Mutations at the interface of a minibinder with an ArnR1-like winged helix-turn-helix protein

The starting design was a 79-residue minibinder that lay with its first and third helices against a largely hydrophobic surface of the target, an ArnR1-like winged helix-turn-helix domain-containing protein from unclassified Nitrososphaerota. All structures and effects on binding described here were computed, and none was measured.

Target sequence: MVHNNATVTDTLAIILASATGKGVSDKEIMSRTHLSYNYLLRYLTVLFQNVLIEYDESTNLLTTSEKGKRLLVTCKEIRKFIH

Starting binder sequence: MSESSKERLNAAFNAALIILFSPKEDREKPEEKIIKNVKKMDPETARKFYRVFAALVRNNSEDDEEIEEFLEKIKEIIN

The predicted pose of the binder on its target:
Amino acid sequence: MVHNNATVTDTLAIILASATGKGVSDKEIMSRTHLSYNYLLRYLTVLFQNVLIEYDESTNLLTTSEKGKRLLVTCKEIRKFIH
Amino acid sequence: MSESSKERLNAAFNAALIILFSPKEDREKPEEKIIKNVKKMDPETARKFYRVFAALVRNNSEDDEEIEEFLEKIKEIIN
Repeated sequence: MVHNNATVTDTLAIILASATGKGVSDKEIMSRTHLSYNYLLRYLTVLFQNVLIEYDESTNLLTTSEKGKRLLVTCKEIRKFIH
Repeated sequence: MSESSKERLNAAFNAALIILFSPKEDREKPEEKIIKNVKKMDPETARKFYRVFAALVRNNSEDDEEIEEFLEKIKEIIN
């Protein structure tokens, strides 16, 4: 599933943090996570299914939902605990 | 924290995140990974893992009785 050295927690944190605020394109997320498009789609599918991220068709930007912001907080806590 | 302890924590939390986003029928392998890693942790590390895992479940997985039952199983292993 994962081709880079980042943990799932690190990858989720990057995706969710990148999409806060006004939102972000999938291309920008690929750049920040170093994921191929196919691997990013696997993450995004799960995130959409769980209503953690949303897609704005008018802007074509991804935005982190309120539920996603709570997961982001937990991911940051996990990273602090480990490191 | 030692490198082996960090590796066990990383493996356990990666499996925990997989469980949160997996349907029930796909949870057996990541649950086994959590159990294996928790059994190798010193008691203090295991209790810290449990606290964070329980918070993760509580904040991100509502009304999932199977995950809550798994949490209780982990609590029993640690105690």

Along binder helix 1, L9, N10 and F13 covered the target's I78, F81 and I82, while N14 and L17 met the target's segment around V8, and F21 rested on its V46, N50, L52 and L71. From binder helix 3, K48, V52, L56 and N60 followed the target helix running from F81 back to L71. Each variant was compared with the parent sequence, meaning the best design up to that point. All mutations were in the binder.

The first variant, L9Y, replaced a leucine that packed against the target's F81. It was predicted to destabilize the complex and was dropped. No reliable binding pose emerged, so the contacts could not explain the result, although the aromatic ring may have been too bulky for this position.

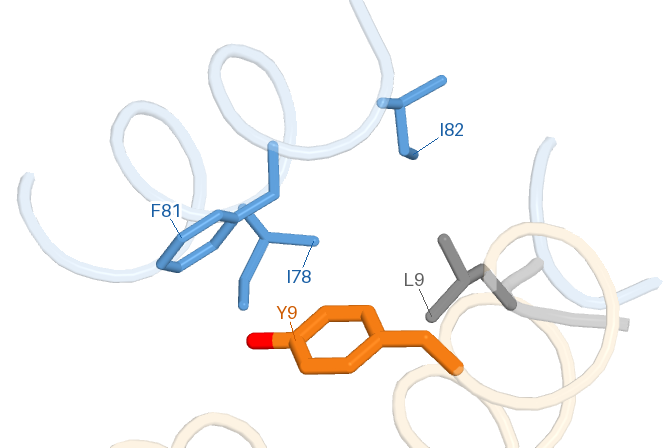
L9Y beside the target's I78, F81 and I82, with the old side chain in gray, the new one in orange and target residues in blue. The close-ups each come from a single predicted structure, whose polar contacts are dashed; a bond that most other predictions lack is treated as absent in the text.

L17F changed a helix 1 leucine that touched the target's V8, T9 and L12. By the model, this variant was far more likely to bind, and it became the parent sequence. The phenylalanine kept those partners and also reached the target's C75 and I78. Elsewhere, binder T45 and F49 met the target's F81, while binder F21 left its L71. The larger ring probably filled hydrophobic space between two target helices that leucine could not span.

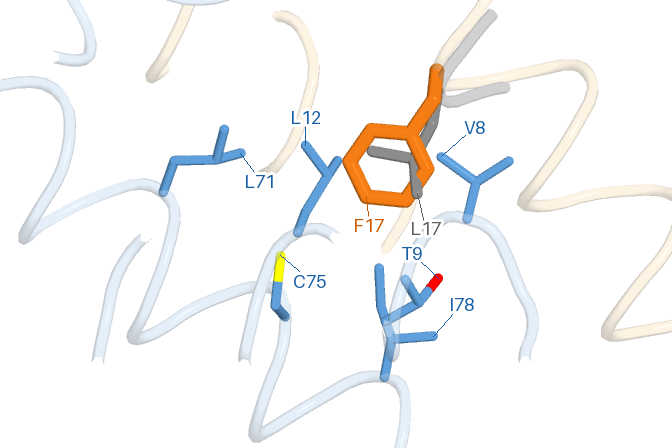
L17F with the target's V8, T9, L12, L71, C75 and I78.

In helix 3, N59I replaced an asparagine that only grazed the target's R70. The mutation was predicted to stabilize the complex and was kept. Isoleucine packed against the target's R70 and L71, and binder N60 gained a hydrogen bond to its N50, although binder F17 lost the target's C75 and binder F49 lost its F81. A nonpolar side chain likely suited the leucine and the aliphatic stem of the arginine better than an amide did.

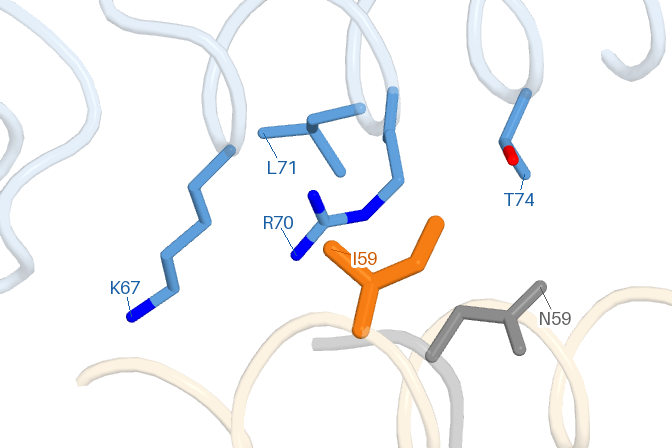
N59I with the target's K67, R70, L71 and T74.

V52I added a methylene group to a valine that rested on the target's I78. The model rated this variant more likely to bind, making it the new parent sequence. I52 contacted the target's F81 as well as I78, which suggested that the extra carbon closed a small gap while preserving the branched, nonpolar character of the residue.

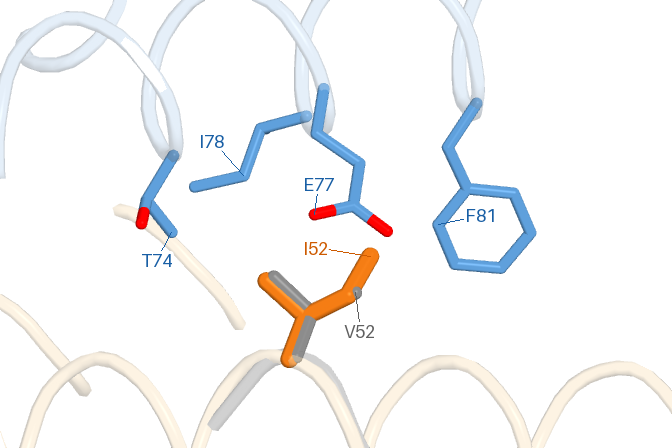
V52I with the target's T74, E77, I78 and F81.

The next variant combined N14D, A55K and N60L. Binder N14 had touched the target's M1 and V8 and hydrogen-bonded to the V8 backbone, A55 had no consistent partner, and N60 had hydrogen-bonded to the target's N50 and lain against its N50 and K67. Together the mutations were predicted to stabilize the complex, and all three were carried forward. D14 kept the backbone bond and packed on the target's T7 and V8, K55 formed a salt bridge with its E77, and L60 settled on its L52 and L71. Binder F17 also gained the target's L71, and binder F21 its L12. Charge pairing and added hydrophobic burial were both plausible contributors, but no single mutation could be credited.

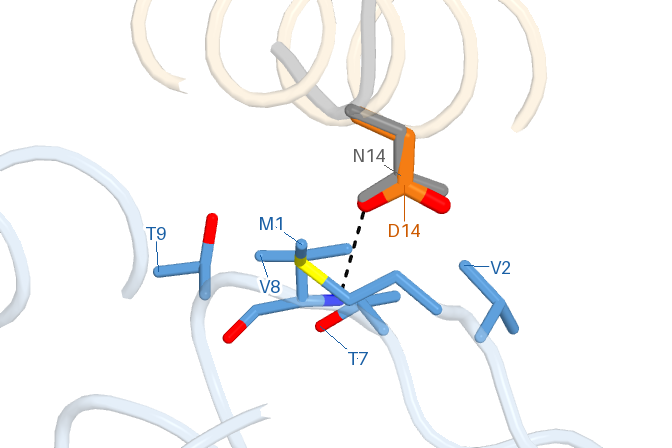
N14D with the target's M1, V2, T7, V8 and T9.

K48G removed a side chain that lay against the target's F81. Predicted binding was about the same, so the parent sequence stood. Glycine hardly reached F81, binder N10 and T45 lost their contacts with the target's I82 and F81 respectively, and binder K55 packed against its E77. The lysine apparently added little, perhaps because other binder residues already covered F81.

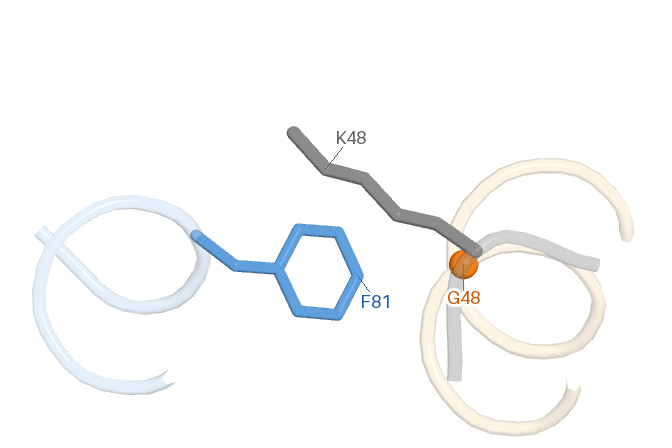
K48G with the target's F81.

D14W put a tryptophan in place of the aspartate that touched the target's T7 and V8 and bonded to the V8 backbone. This variant was much less likely to bind, by the model, and was discarded. Tryptophan contacted the target's N5 and V8, but the hydrogen bond disappeared, binder N10 lost the target's T7, and binder F17 lost its V8 and T9. Asparagine and aspartate can both accept a hydrogen bond from a backbone amide. The indole cannot do so in the same way, and its bulk probably also pushed this segment away from F17.

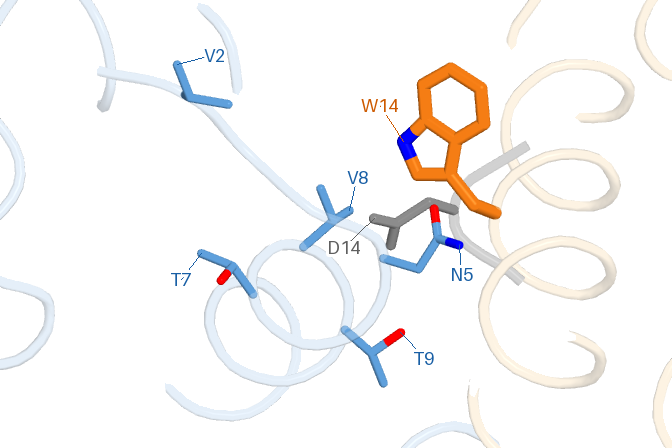
D14W with the target's V2, N5, T7, V8 and T9.

L9F, F21H and L60A were then introduced together. In the parent sequence, L9 packed on the target's F81 and I82, F21 on its L12, V46, N50 and L52, and L60 on its L52 and L71. The combination was predicted to destabilize the complex strongly and was not kept. The model found no dependable pose. A more polar ring at 21 and a shorter side chain at 60 might have weakened the packing around the target's L52, but their effects could not be separated from that of L9F.

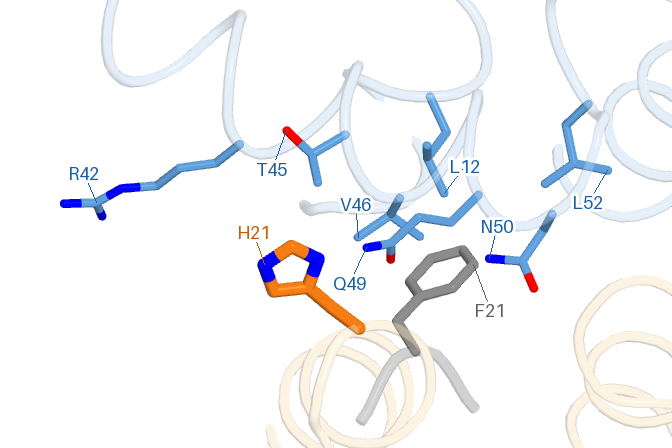
F21H with the target's L12, R42, T45, V46, Q49, N50 and L52.

T45I exchanged a helix 3 threonine that touched the target's F81 for a nonpolar residue of similar shape. The predicted stability of the complex was essentially unchanged, and threonine was retained. Isoleucine touched only the same phenylalanine, so its greater hydrophobicity seemed to find no further surface to bury.

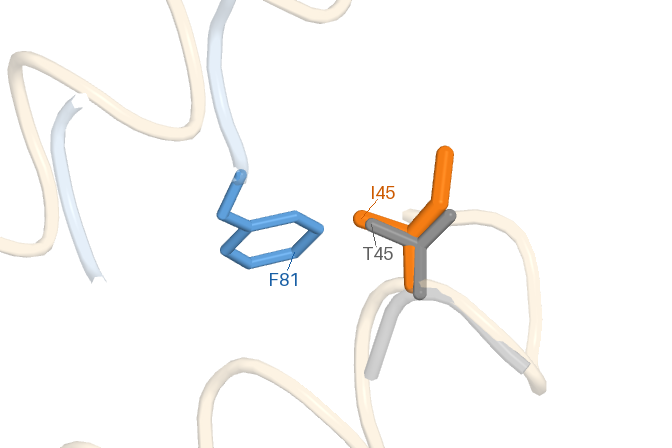
T45I with the target's F81.

K55R altered the lysine that formed the salt bridge with the target's E77. By the model, the variant was about as likely to bind as the parent sequence, which stayed in place. Arginine made the same bridge, suggesting that either positive side chain could serve.

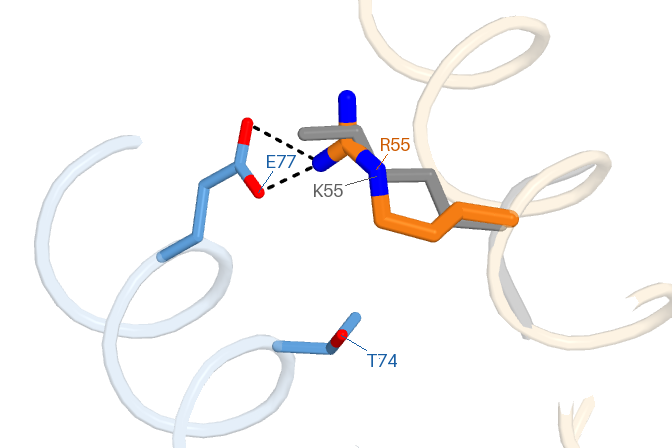
K55R with the target's T74 and E77.

Another variant carried L9P, F21Y and I59V. These replaced the leucine on the target's F81 and I82, the phenylalanine on its L12, V46, N50 and L52, and the isoleucine on its R70 and L71. The model judged it far less likely to bind, and it was set aside. With no trustworthy pose, the cause remained uncertain. Proline could have disrupted helix 1, the tyrosine hydroxyl could have fitted poorly in a mostly nonpolar site, and valine offered less surface for packing.

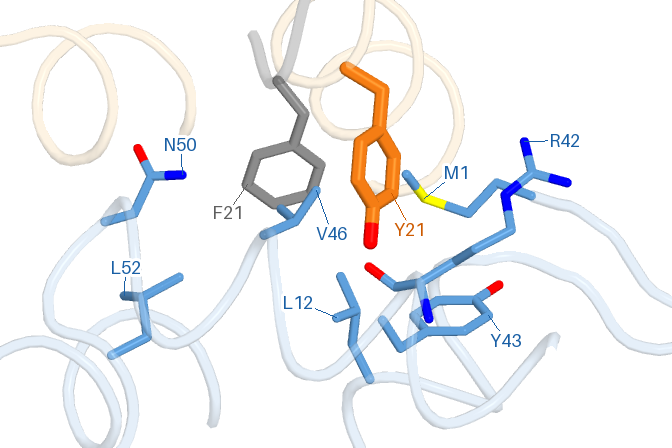
F21Y, with the variant laid onto the earlier design's pose, near the target's M1, L12, R42, Y43, V46, N50 and L52.

F13Y added a hydroxyl to the ring that packed against the target's I78 and F81. It was predicted neither to stabilize nor to destabilize the complex appreciably, and was not adopted. Tyrosine kept both contacts, so the shared ring probably did the work, with room to spare for the hydroxyl.

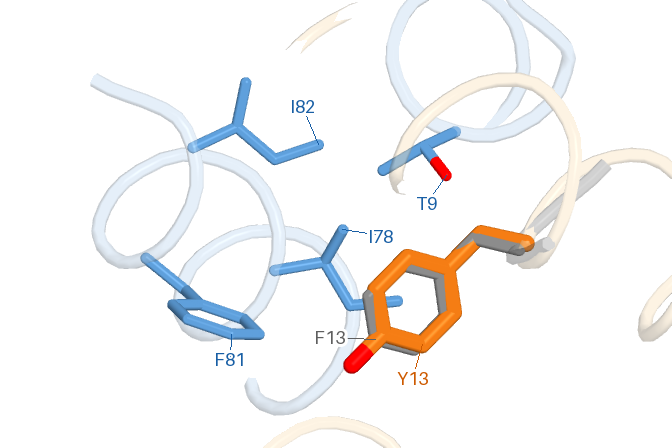
F13Y with the target's T9, I78, F81 and I82.

K48E reversed the charge of the lysine lying on the target's F81. The modelled likelihood of binding stayed about level, and lysine was retained. Glutamate still packed on F81, though it brought a like charge close to the target's E77. As with glycine, the result suggested that little depended on this side chain.

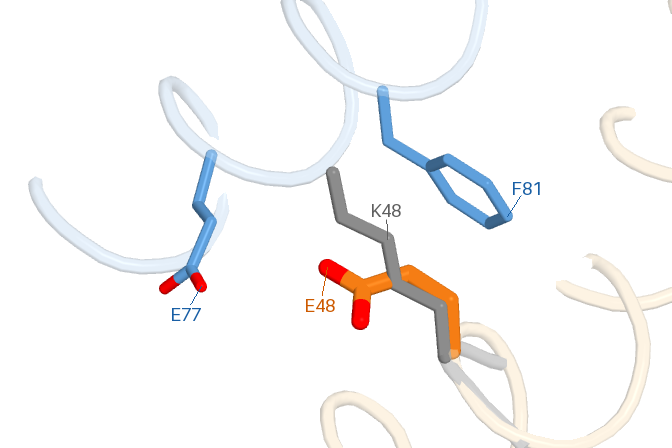
K48E with the target's E77 and F81.

E66A, in binder helix 4, changed a glutamate with no lasting contact with the target. It had no clear effect on predicted binding and was not carried forward. Alanine likewise made no steady contact, consistent with a position outside the interface.

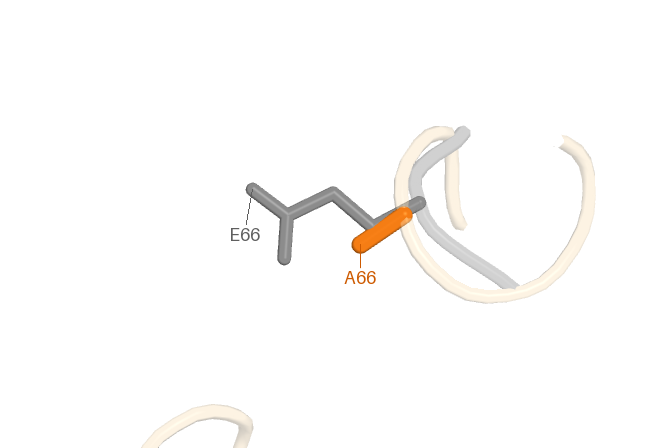
E66A, with no target residue close enough to be drawn.

L9F was next made alone, replacing the leucine on the target's F81 and I82. This variant was less likely to bind, by the model, and leucine was kept. Phenylalanine reached the target's I78 as well as F81 and I82, and binder K48 formed a salt bridge with its E77. However, binder F13 and I52 both lost the target's F81, and binder I59 lost its L71. The ring seemed to gain contacts at the expense of its neighbors, a crowding effect that would also fit the L9Y result.

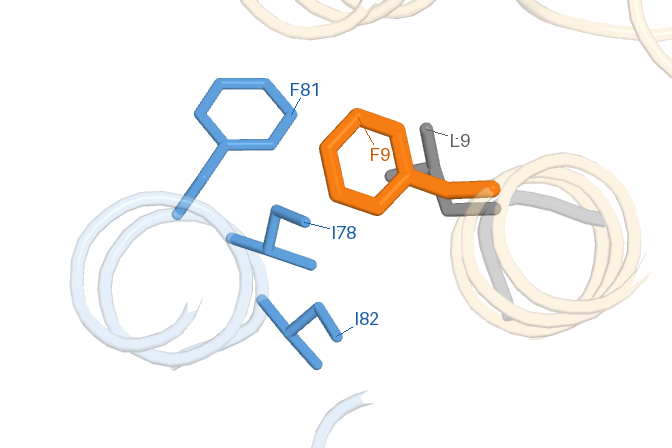
L9F with the target's I78, F81 and I82.

K6I replaced a helix 1 lysine that touched the target's I82. The complex was predicted to be about as stable as before, and the parent sequence was unchanged. Isoleucine also packed on I82, where binder M1 gained a contact and binder N10 lost one, and binder K55 packed against the target's E77. The aliphatic part of the lysine may already have supplied what this edge position needed.

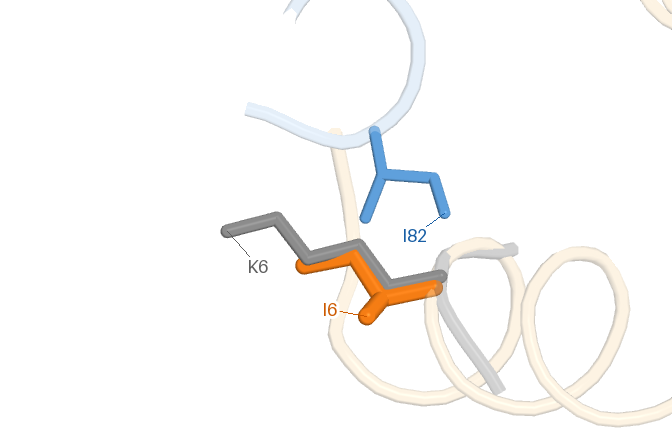
K6I with the target's I82.

The best design overall carried N14D, L17F, V52I, A55K, N59I and N60L. By the model, it was far more likely to bind than the starting design, and its interface was predicted with confidence.

Final binder sequence: MSESSKERLNAAFDAAFIILFSPKEDREKPEEKIIKNVKKMDPETARKFYRIFAKLVRILSEDDEEIEEFLEKIKEIIN

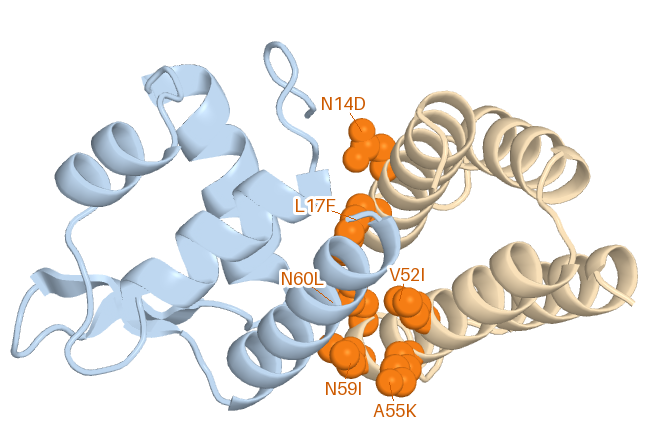
The whole final complex, with the target in pale blue, the binder in pale orange and the side chains that differ from the start as orange spheres.

Taken together, the predictions favored a binder that filled the target's hydrophobic surface closely without crowding it. They favored phenylalanine at binder position 17, spanning the target's V8, T9, L12, L71 and I78, with isoleucine at 52 against its I78 and F81 and isoleucine at 59 against its R70 and L71. Near the target's F81, they preferred leucine at 9 and accepted either phenylalanine or tyrosine at 13. At 14, they favored a small hydrogen-bond acceptor facing the target's V8 backbone. The best design also had F21 and L60 around the target's L52, L56 on its T74, and a positive charge at 55 opposite its E77, although the individual contributions of these were not isolated. Binder positions 6, 45, 48 and 66 tolerated the mutations tried without predicted gain. The changes to avoid, by the model, were aromatic rings at 9, tryptophan at 14, and the combinations that altered L9 and F21 while shortening I59 or L60.